Engineer: The target is a lasso peptide biosynthesis PqqD family chaperone from Nocardiopsis alba: MEFIDDTSIISTETEDGIVLLDQRKGVYWHLNGTAAEILRSLREDGDRDVAVAEIRDRYGIDESRARNDVEDLIRSLESVGVLRR

The starting design is a 94-residue minibinder: SLEEYKKEARELLEELKELLREFEENENPSEEEFEEFNRRFKELVIRIEDLIEKIEFEEGGTAKFYIVPIGAGDEELFREMMQEQVEKYEKYLN

Predicted starting complex, target first:
Amino acid sequence: MEFIDDTSIISTETEDGIVLLDQRKGVYWHLNGTAAEILRSLREDGDRDVAVAEIRDRYGIDESRARNDVEDLIRSLESVGVLRR
Amino acid sequence: SLEEYKKEARELLEELKELLREFEENENPSEEEFEEFNRRFKELVIRIEDLIEKIEFEEGGTAKFYIVPIGAGDEELFREMMQEQVEKYEKYLN
Repeated sequence: MEFIDDTSIISTETEDGIVLLDQRKGVYWHLNGTAAEILRSLREDGDRDVAVAEIRDRYGIDESRARNDVEDLIRSLESVGVLRR
Repeated sequence: SLEEYKKEARELLEELKELLREFEENENPSEEEFEEFNRRFKELVIRIEDLIEKIEFEEGGTAKFYIVPIGAGDEELFREMMQEQVEKYEKYLN
């Protein structure tokens, strides 16, 4: 898992989550609170298992659900060009 | 209630469709007009997505994440973005 170069994607914290600006395309994305928490964890540690544990604990869901949510977000970030495959 | 959330989301979708029509009719928006189109789009998309989150929670789901487009600096990209979101919400709500 690899984030695209920081100069291409600018992130800004908001009260409601994270706003991402893709500077190459000139497109703005909004991540809600849950998505923002997953993204923060992945950026801090780069470890899916850490992100899964944090989401599981924060939302009180089982590990398989947390893992599916983390994997789903990673796929979404890849599809919009924030993460490289 | 679930039916109230769905009704509200459908009403917002109609507002989004009207926004798209207004944008298509304004062939040369000023910079201020374009910024206002982006602001209105962002508001509608976030409100619709928040309602969808409530609908899915009530239908037995957990809280869901989302990542959604909320604007663009290029007029053609913005138009395509609005069209895609309208299509997405039409399929989900109808």

Where do they meet?

Analyst: The binder's strand pairs with the target's strand around Y28 to H30. The preceding binder loop lies against target helices bearing T34, A35, R65, D69 and L73. All structures and binding effects here come from computational prediction, not measurement.

Engineer: Each step alters the binder's best version so far, the parent. After Y66→M and I67→A, does it bind more or less avidly?

Analyst: Less avidly, the prediction suggests. M66 shifts from target H30 toward the helices, while A67 only grazes target W29 and L31, which isoleucine covers. Lost hydrophobic contact may contribute.

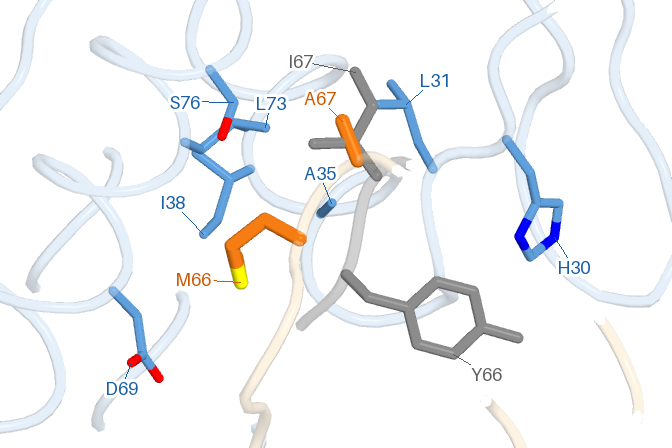
Y66→M and I67→A near target H30, L31 and L73, with old side chains gray, new ones orange and target residues blue. These views use one predicted model apiece and draw its polar contacts as dashes; some don't hold up in repeat predictions, and the text doesn't count them.

Engineer: Which direction does affinity move with Y66→H and V68→A?

Analyst: Downward, as modelled. Both keep their strand-pairing hydrogen bonds, but H66 lacks tyrosine's packing against target H30 and N32. Either change could be responsible.

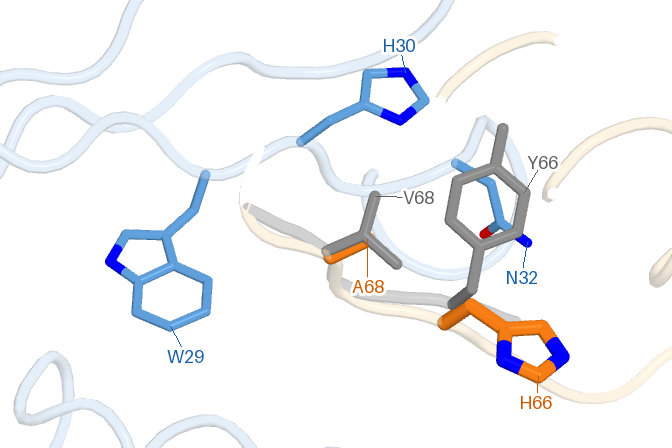
Y66→H and V68→A beside target W29, H30 and N32.

Engineer: Is the variant with V68→A and A72→V worth pursuing?

Analyst: No, predicted binding is far worse. A68 still pairs with target H30, and V72 gains contact with target V27, so the contacts don't explain the drop.

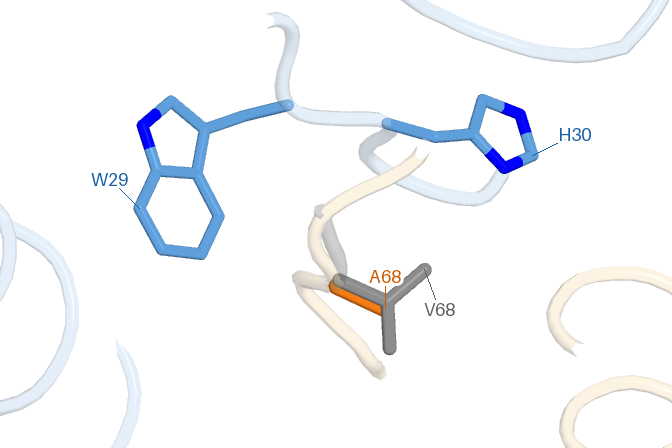
V68→A beside target W29 and H30.

Engineer: After I67→E and I70→Q, is binding more or less avid?

Analyst: Much less avid in the prediction, with no reliable placement of the binder. In the parent, these isoleucines cover target V19, Y28, W29, H30 and L31, a largely nonpolar surface that probably suits polar replacements poorly.

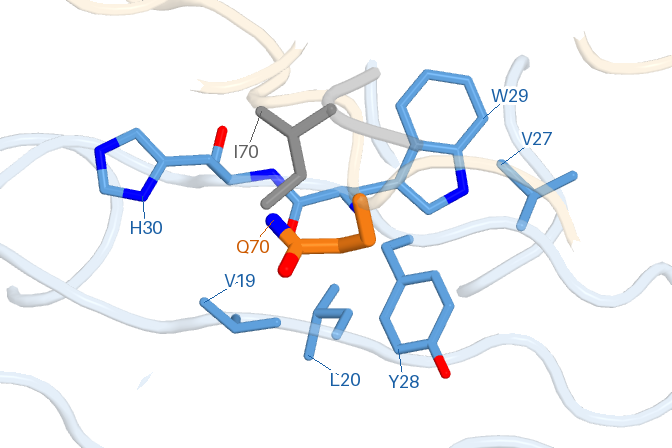
I70→Q, overlaid on the parent's pose, near target V19, Y28, W29 and H30.

Engineer: Where does affinity go with T62→M and F65→A?

Analyst: Upward, by prediction, and this becomes the parent. Threonine touches only target R65; the longer methionine also reaches target Y59 and I61 and makes a backbone hydrogen bond to R65. A65 keeps target T34 and A35 but gives up D69, D72 and L73, while binder K64 gains a salt bridge to target D72. The loop may settle better, though neither change is isolated.

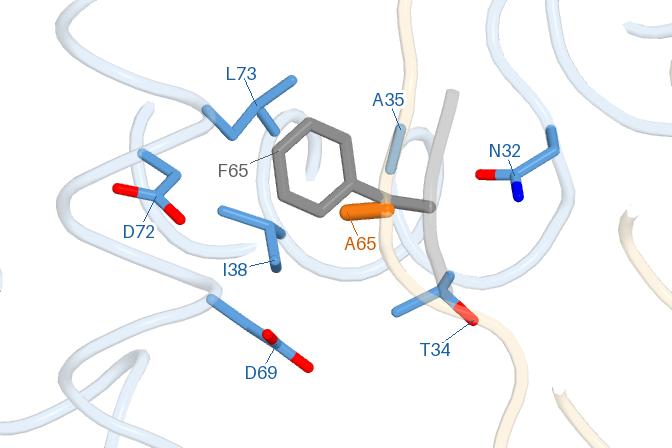
F65→A among target T34, A35, D69 and L73.

Engineer: Is F23→V with A63→P worth pursuing?

Analyst: Not for binding, which is predicted to be about unchanged, so the parent stays. Neither residue at binder position 23 steadily contacts the target, and P63 keeps alanine's backbone hydrogen bond to target T34.

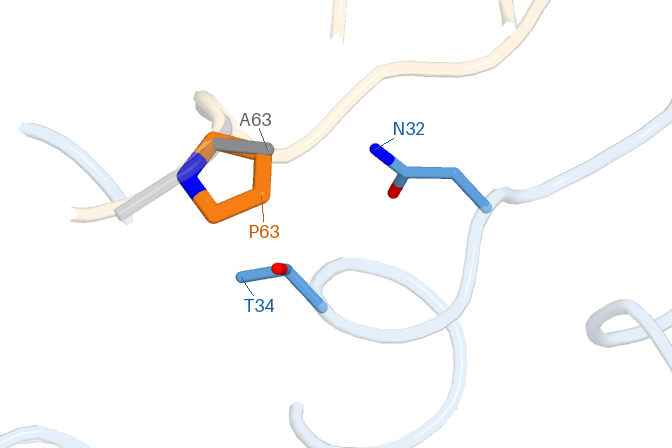
A63→P beside target N32 and T34.

Engineer: After E53→R and Y66→W, more avid or less?

Analyst: Less, the model suggests. W66 preserves tyrosine's contacts with target N32, but R53 loses glutamate's hydrogen bond to it, and binder V68 loses packing against target H30. Either loss might matter.

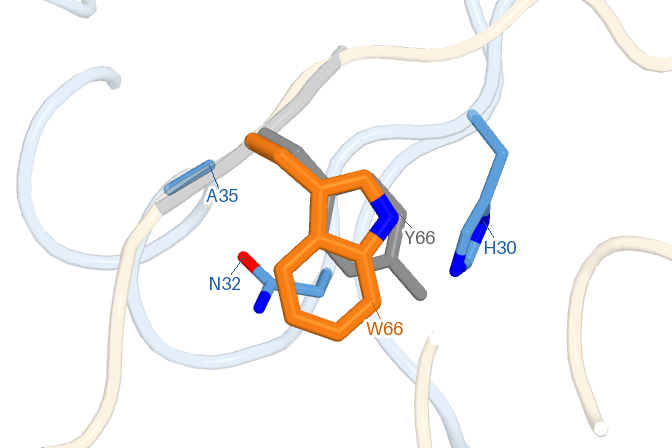
Y66→W near target H30, N32 and A35.

Engineer: Which way does affinity move with M62→W and A65→Q?

Analyst: It stays about put in the prediction, and the parent is retained. Q65 adds target I38, D69 and L73, while W62 adds D69 but loses the hydrogen bond to target R65. Extra contact brings no evident gain.

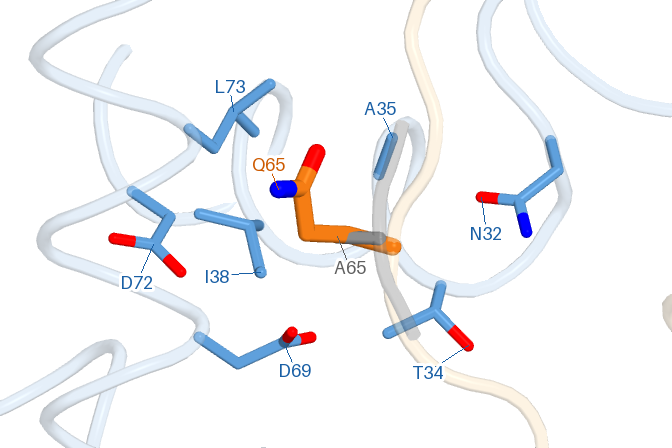
A65→Q among target T34, I38, D69 and L73.

Engineer: Does I67→Q with V68→Y merit pursuit?

Analyst: No, it is expected to bind far worse, and its position on the target is uncertain. Glutamine replaces a hydrophobic contact with target W29 and L31, and tyrosine adds bulk by target H30. Either could disturb the strand pairing.

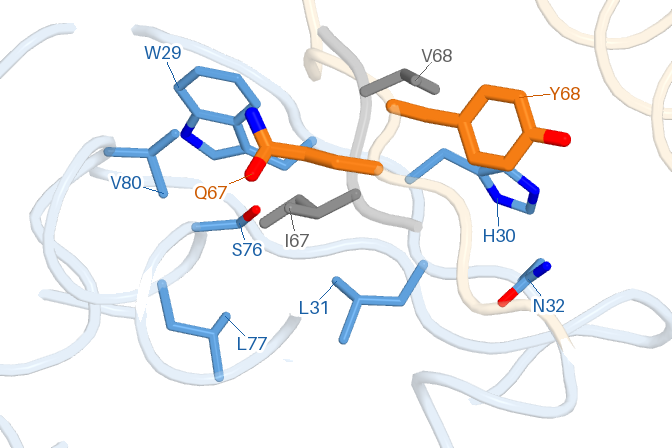
I67→Q and V68→Y, overlaid on the parent's pose, near target W29, H30 and L31.

Engineer: After G60→N and A65→S, is the binder more or less avid?

Analyst: More avid, as predicted, making this the parent. N60 keeps glycine's backbone bond to target R65, though binder M62 loses its own. S65 still rests against target T34 and A35 and adds backbone and side-chain hydrogen bonds to target D69. A small hydroxyl plausibly suits that carboxylate. Binder I67 also reaches target L73.

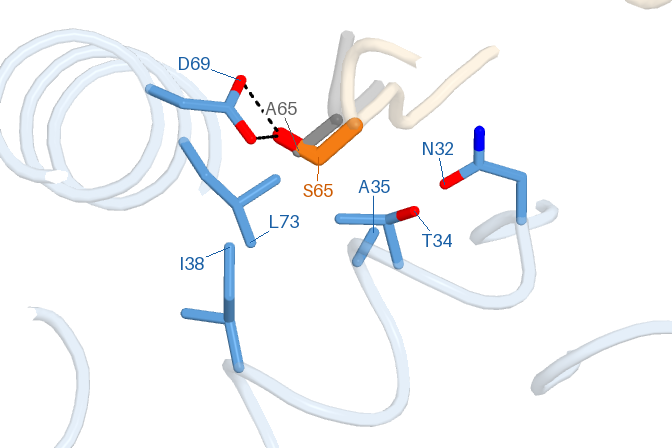
A65→S beside target T34, A35 and D69.

Engineer: Which direction does affinity take with S65→A and L77→K?

Analyst: Downward, by the model. A65 loses the hydrogen bonds to target D69, and K77 trades packing against target V27 for a hydrogen bond to target K25's backbone. Their effects can't be separated here.

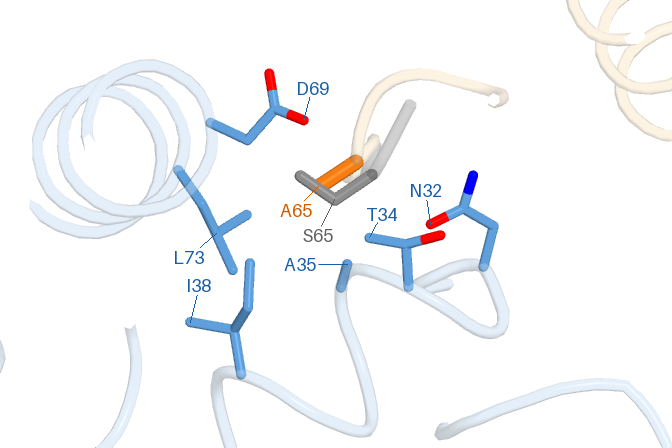
S65→A near target T34, D69 and L73.

Engineer: Is K64→L with I70→K worth pursuing?

Analyst: No, modelled binding is far worse. L64 cannot form lysine's salt bridges with target D69 and D72. K70 loses target V19 and W29, and binder G71 unpairs from target Y28. Charge pairing and hydrophobic fit both appear to suffer.

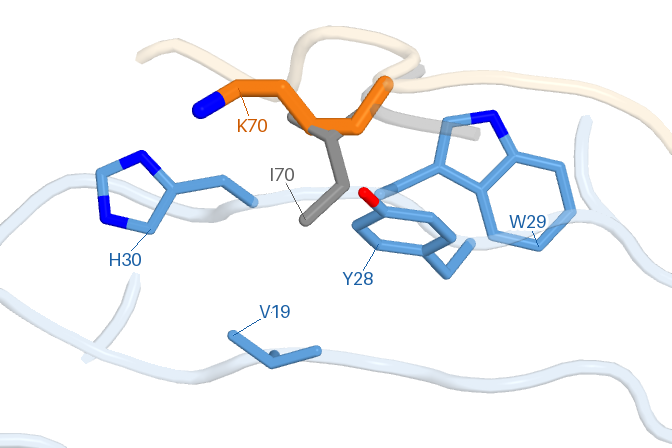
I70→K near target V19, Y28, W29 and H30.

Engineer: After N60→Y and I67→T, more or less avid?

Analyst: Less avid, computationally. Y60 keeps the backbone bond to target R65. T67 retains target W29 and L31 but loses L73; smaller and more polar, it probably fits that patch less well.

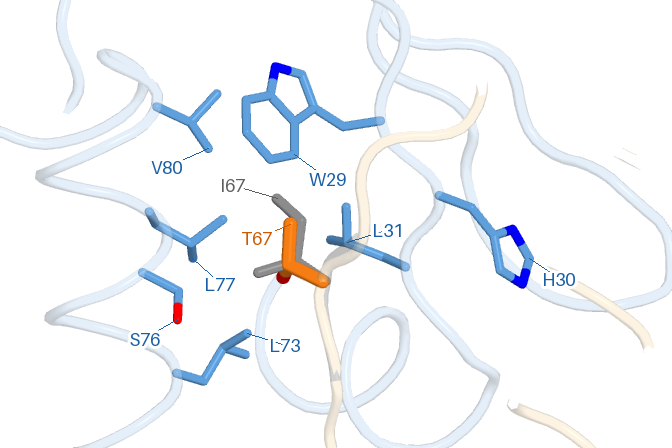
I67→T among target W29, L31 and L73.

Engineer: How does affinity move with Y66→S and I67→W?

Analyst: Sharply downward, as predicted. S66 adds a hydrogen bond to target N32 but loses the ring's packing. W67 leaves target L73 for S76, L77 and V80. Hydrophobic bulk may be no substitute for isoleucine's shape.

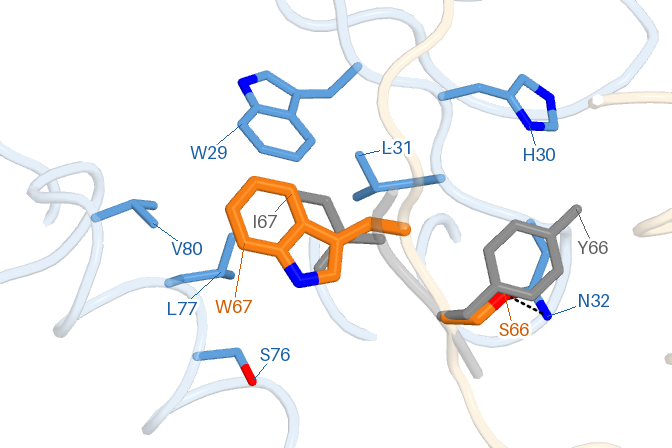
I67→W and Y66→S near target W29, L31, N32 and V80.

Engineer: Is A63→T with I67→E worth taking further?

Analyst: No, predicted binding is far worse. T63 sits closer against target T34, but E67 loses target L73 and puts a charge against W29 and L31, which is probably costly. Binder N60 also loses its bond to target R65.

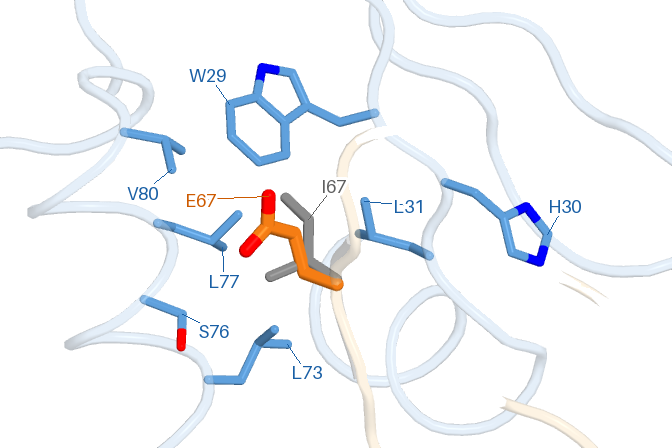
I67→E among target W29, L31 and L73.

Engineer: After S65→N and V68→A, is binding more or less avid?

Analyst: Much less, the model indicates. N65 trades serine's bonds to target D69 for one to that residue's backbone, and A68 loses packing against target H30. Every variant carrying V68→A fares worse, which casts suspicion on it, though it never appears alone.

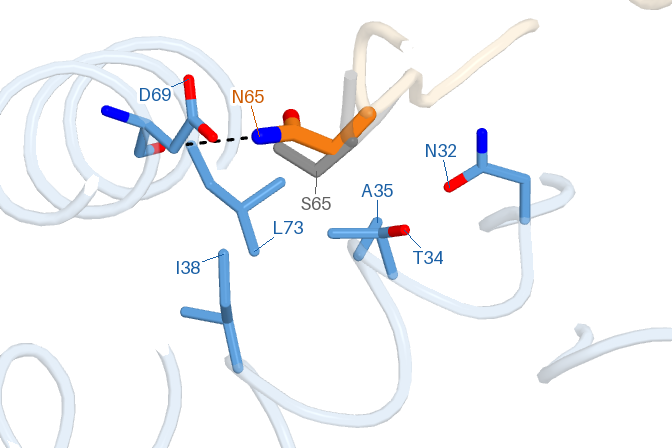
S65→N near target T34, I38 and D69.

Engineer: Which direction does affinity move with Y66→R and L77→K?

Analyst: Upward in the prediction, giving a new parent. R66 sheds the ring's packing but keeps the backbone bonds to target N32, and K77 again swaps target V27 for K25's backbone. Binder E49 now touches target H30, and binder E53 bonds to target G33's backbone. Since L77→K also appears in a weaker variant, arginine or its context may matter, but the contacts don't settle it.

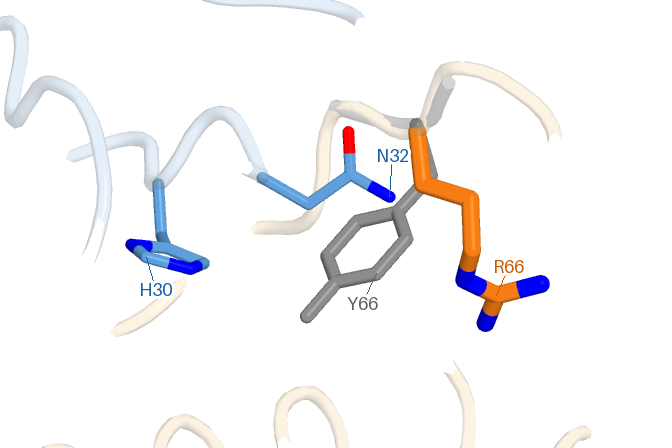
Y66→R beside target H30 and N32.

Engineer: Is E53→D with S65→A worth pursuing?

Analyst: Not for binding; the prediction is about unchanged, so the parent stays. D53 bonds to target N32 instead of G33. A65 loses the hydroxyl's bonds but keeps a backbone bond to target D69, and binder K64 gains a salt bridge to target D72. Serine therefore seems dispensable in this setting.

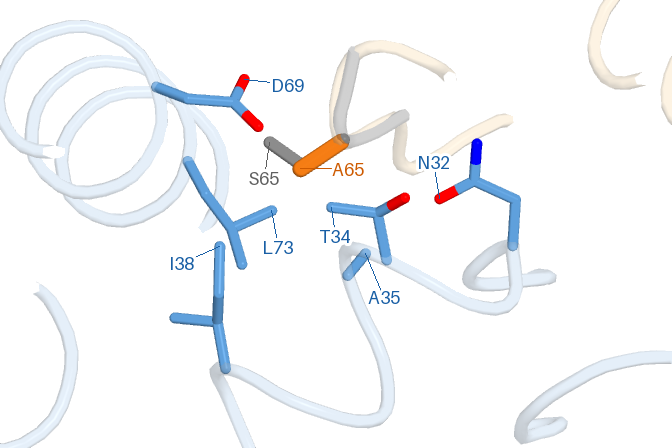
S65→A beside target T34, A35 and D69.

Engineer: Which design comes out best overall?

Analyst: The one carrying G60→N, T62→M, F65→S, Y66→R and L77→K. It has a confidently modelled interface and is predicted to bind far better than the start: SLEEYKKEARELLEELKELLREFEENENPSEEEFEEFNRRFKELVIRIEDLIEKIEFEENGMAKSRIVPIGAGDEEKFREMMQEQVEKYEKYLN

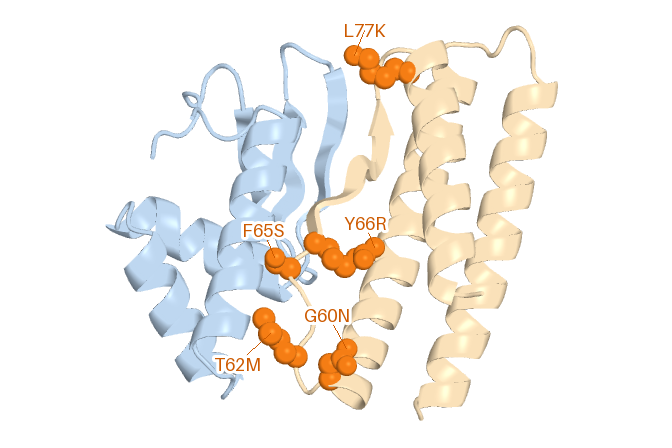
The final complex, with the target pale blue, the binder pale orange and side chains differing from the start as orange spheres.

Engineer: What does this target want from a binder?

Analyst: The predictions favor a strand paired with target Y28, H30 and N32, carrying binder I67 against target W29 and L31, V68 against H30, and I70 against V19, Y28 and W29. Binder position 66 keeps its backbone pairing without needing a ring, and the best design has arginine there.

In the binder's loop, they favor a long hydrophobic residue at 62, reaching target Y59 and I61, lysine at 64 near target D69 and D72, and serine or alanine at 65 against target T34 and A35, although glutamine is tolerated alongside W62.

Because changes come in pairs, these preferences are inferences. The predictions argue most consistently against polar or charged residues at binder positions 67 and 70, and against shrinking or enlarging I67 or V68.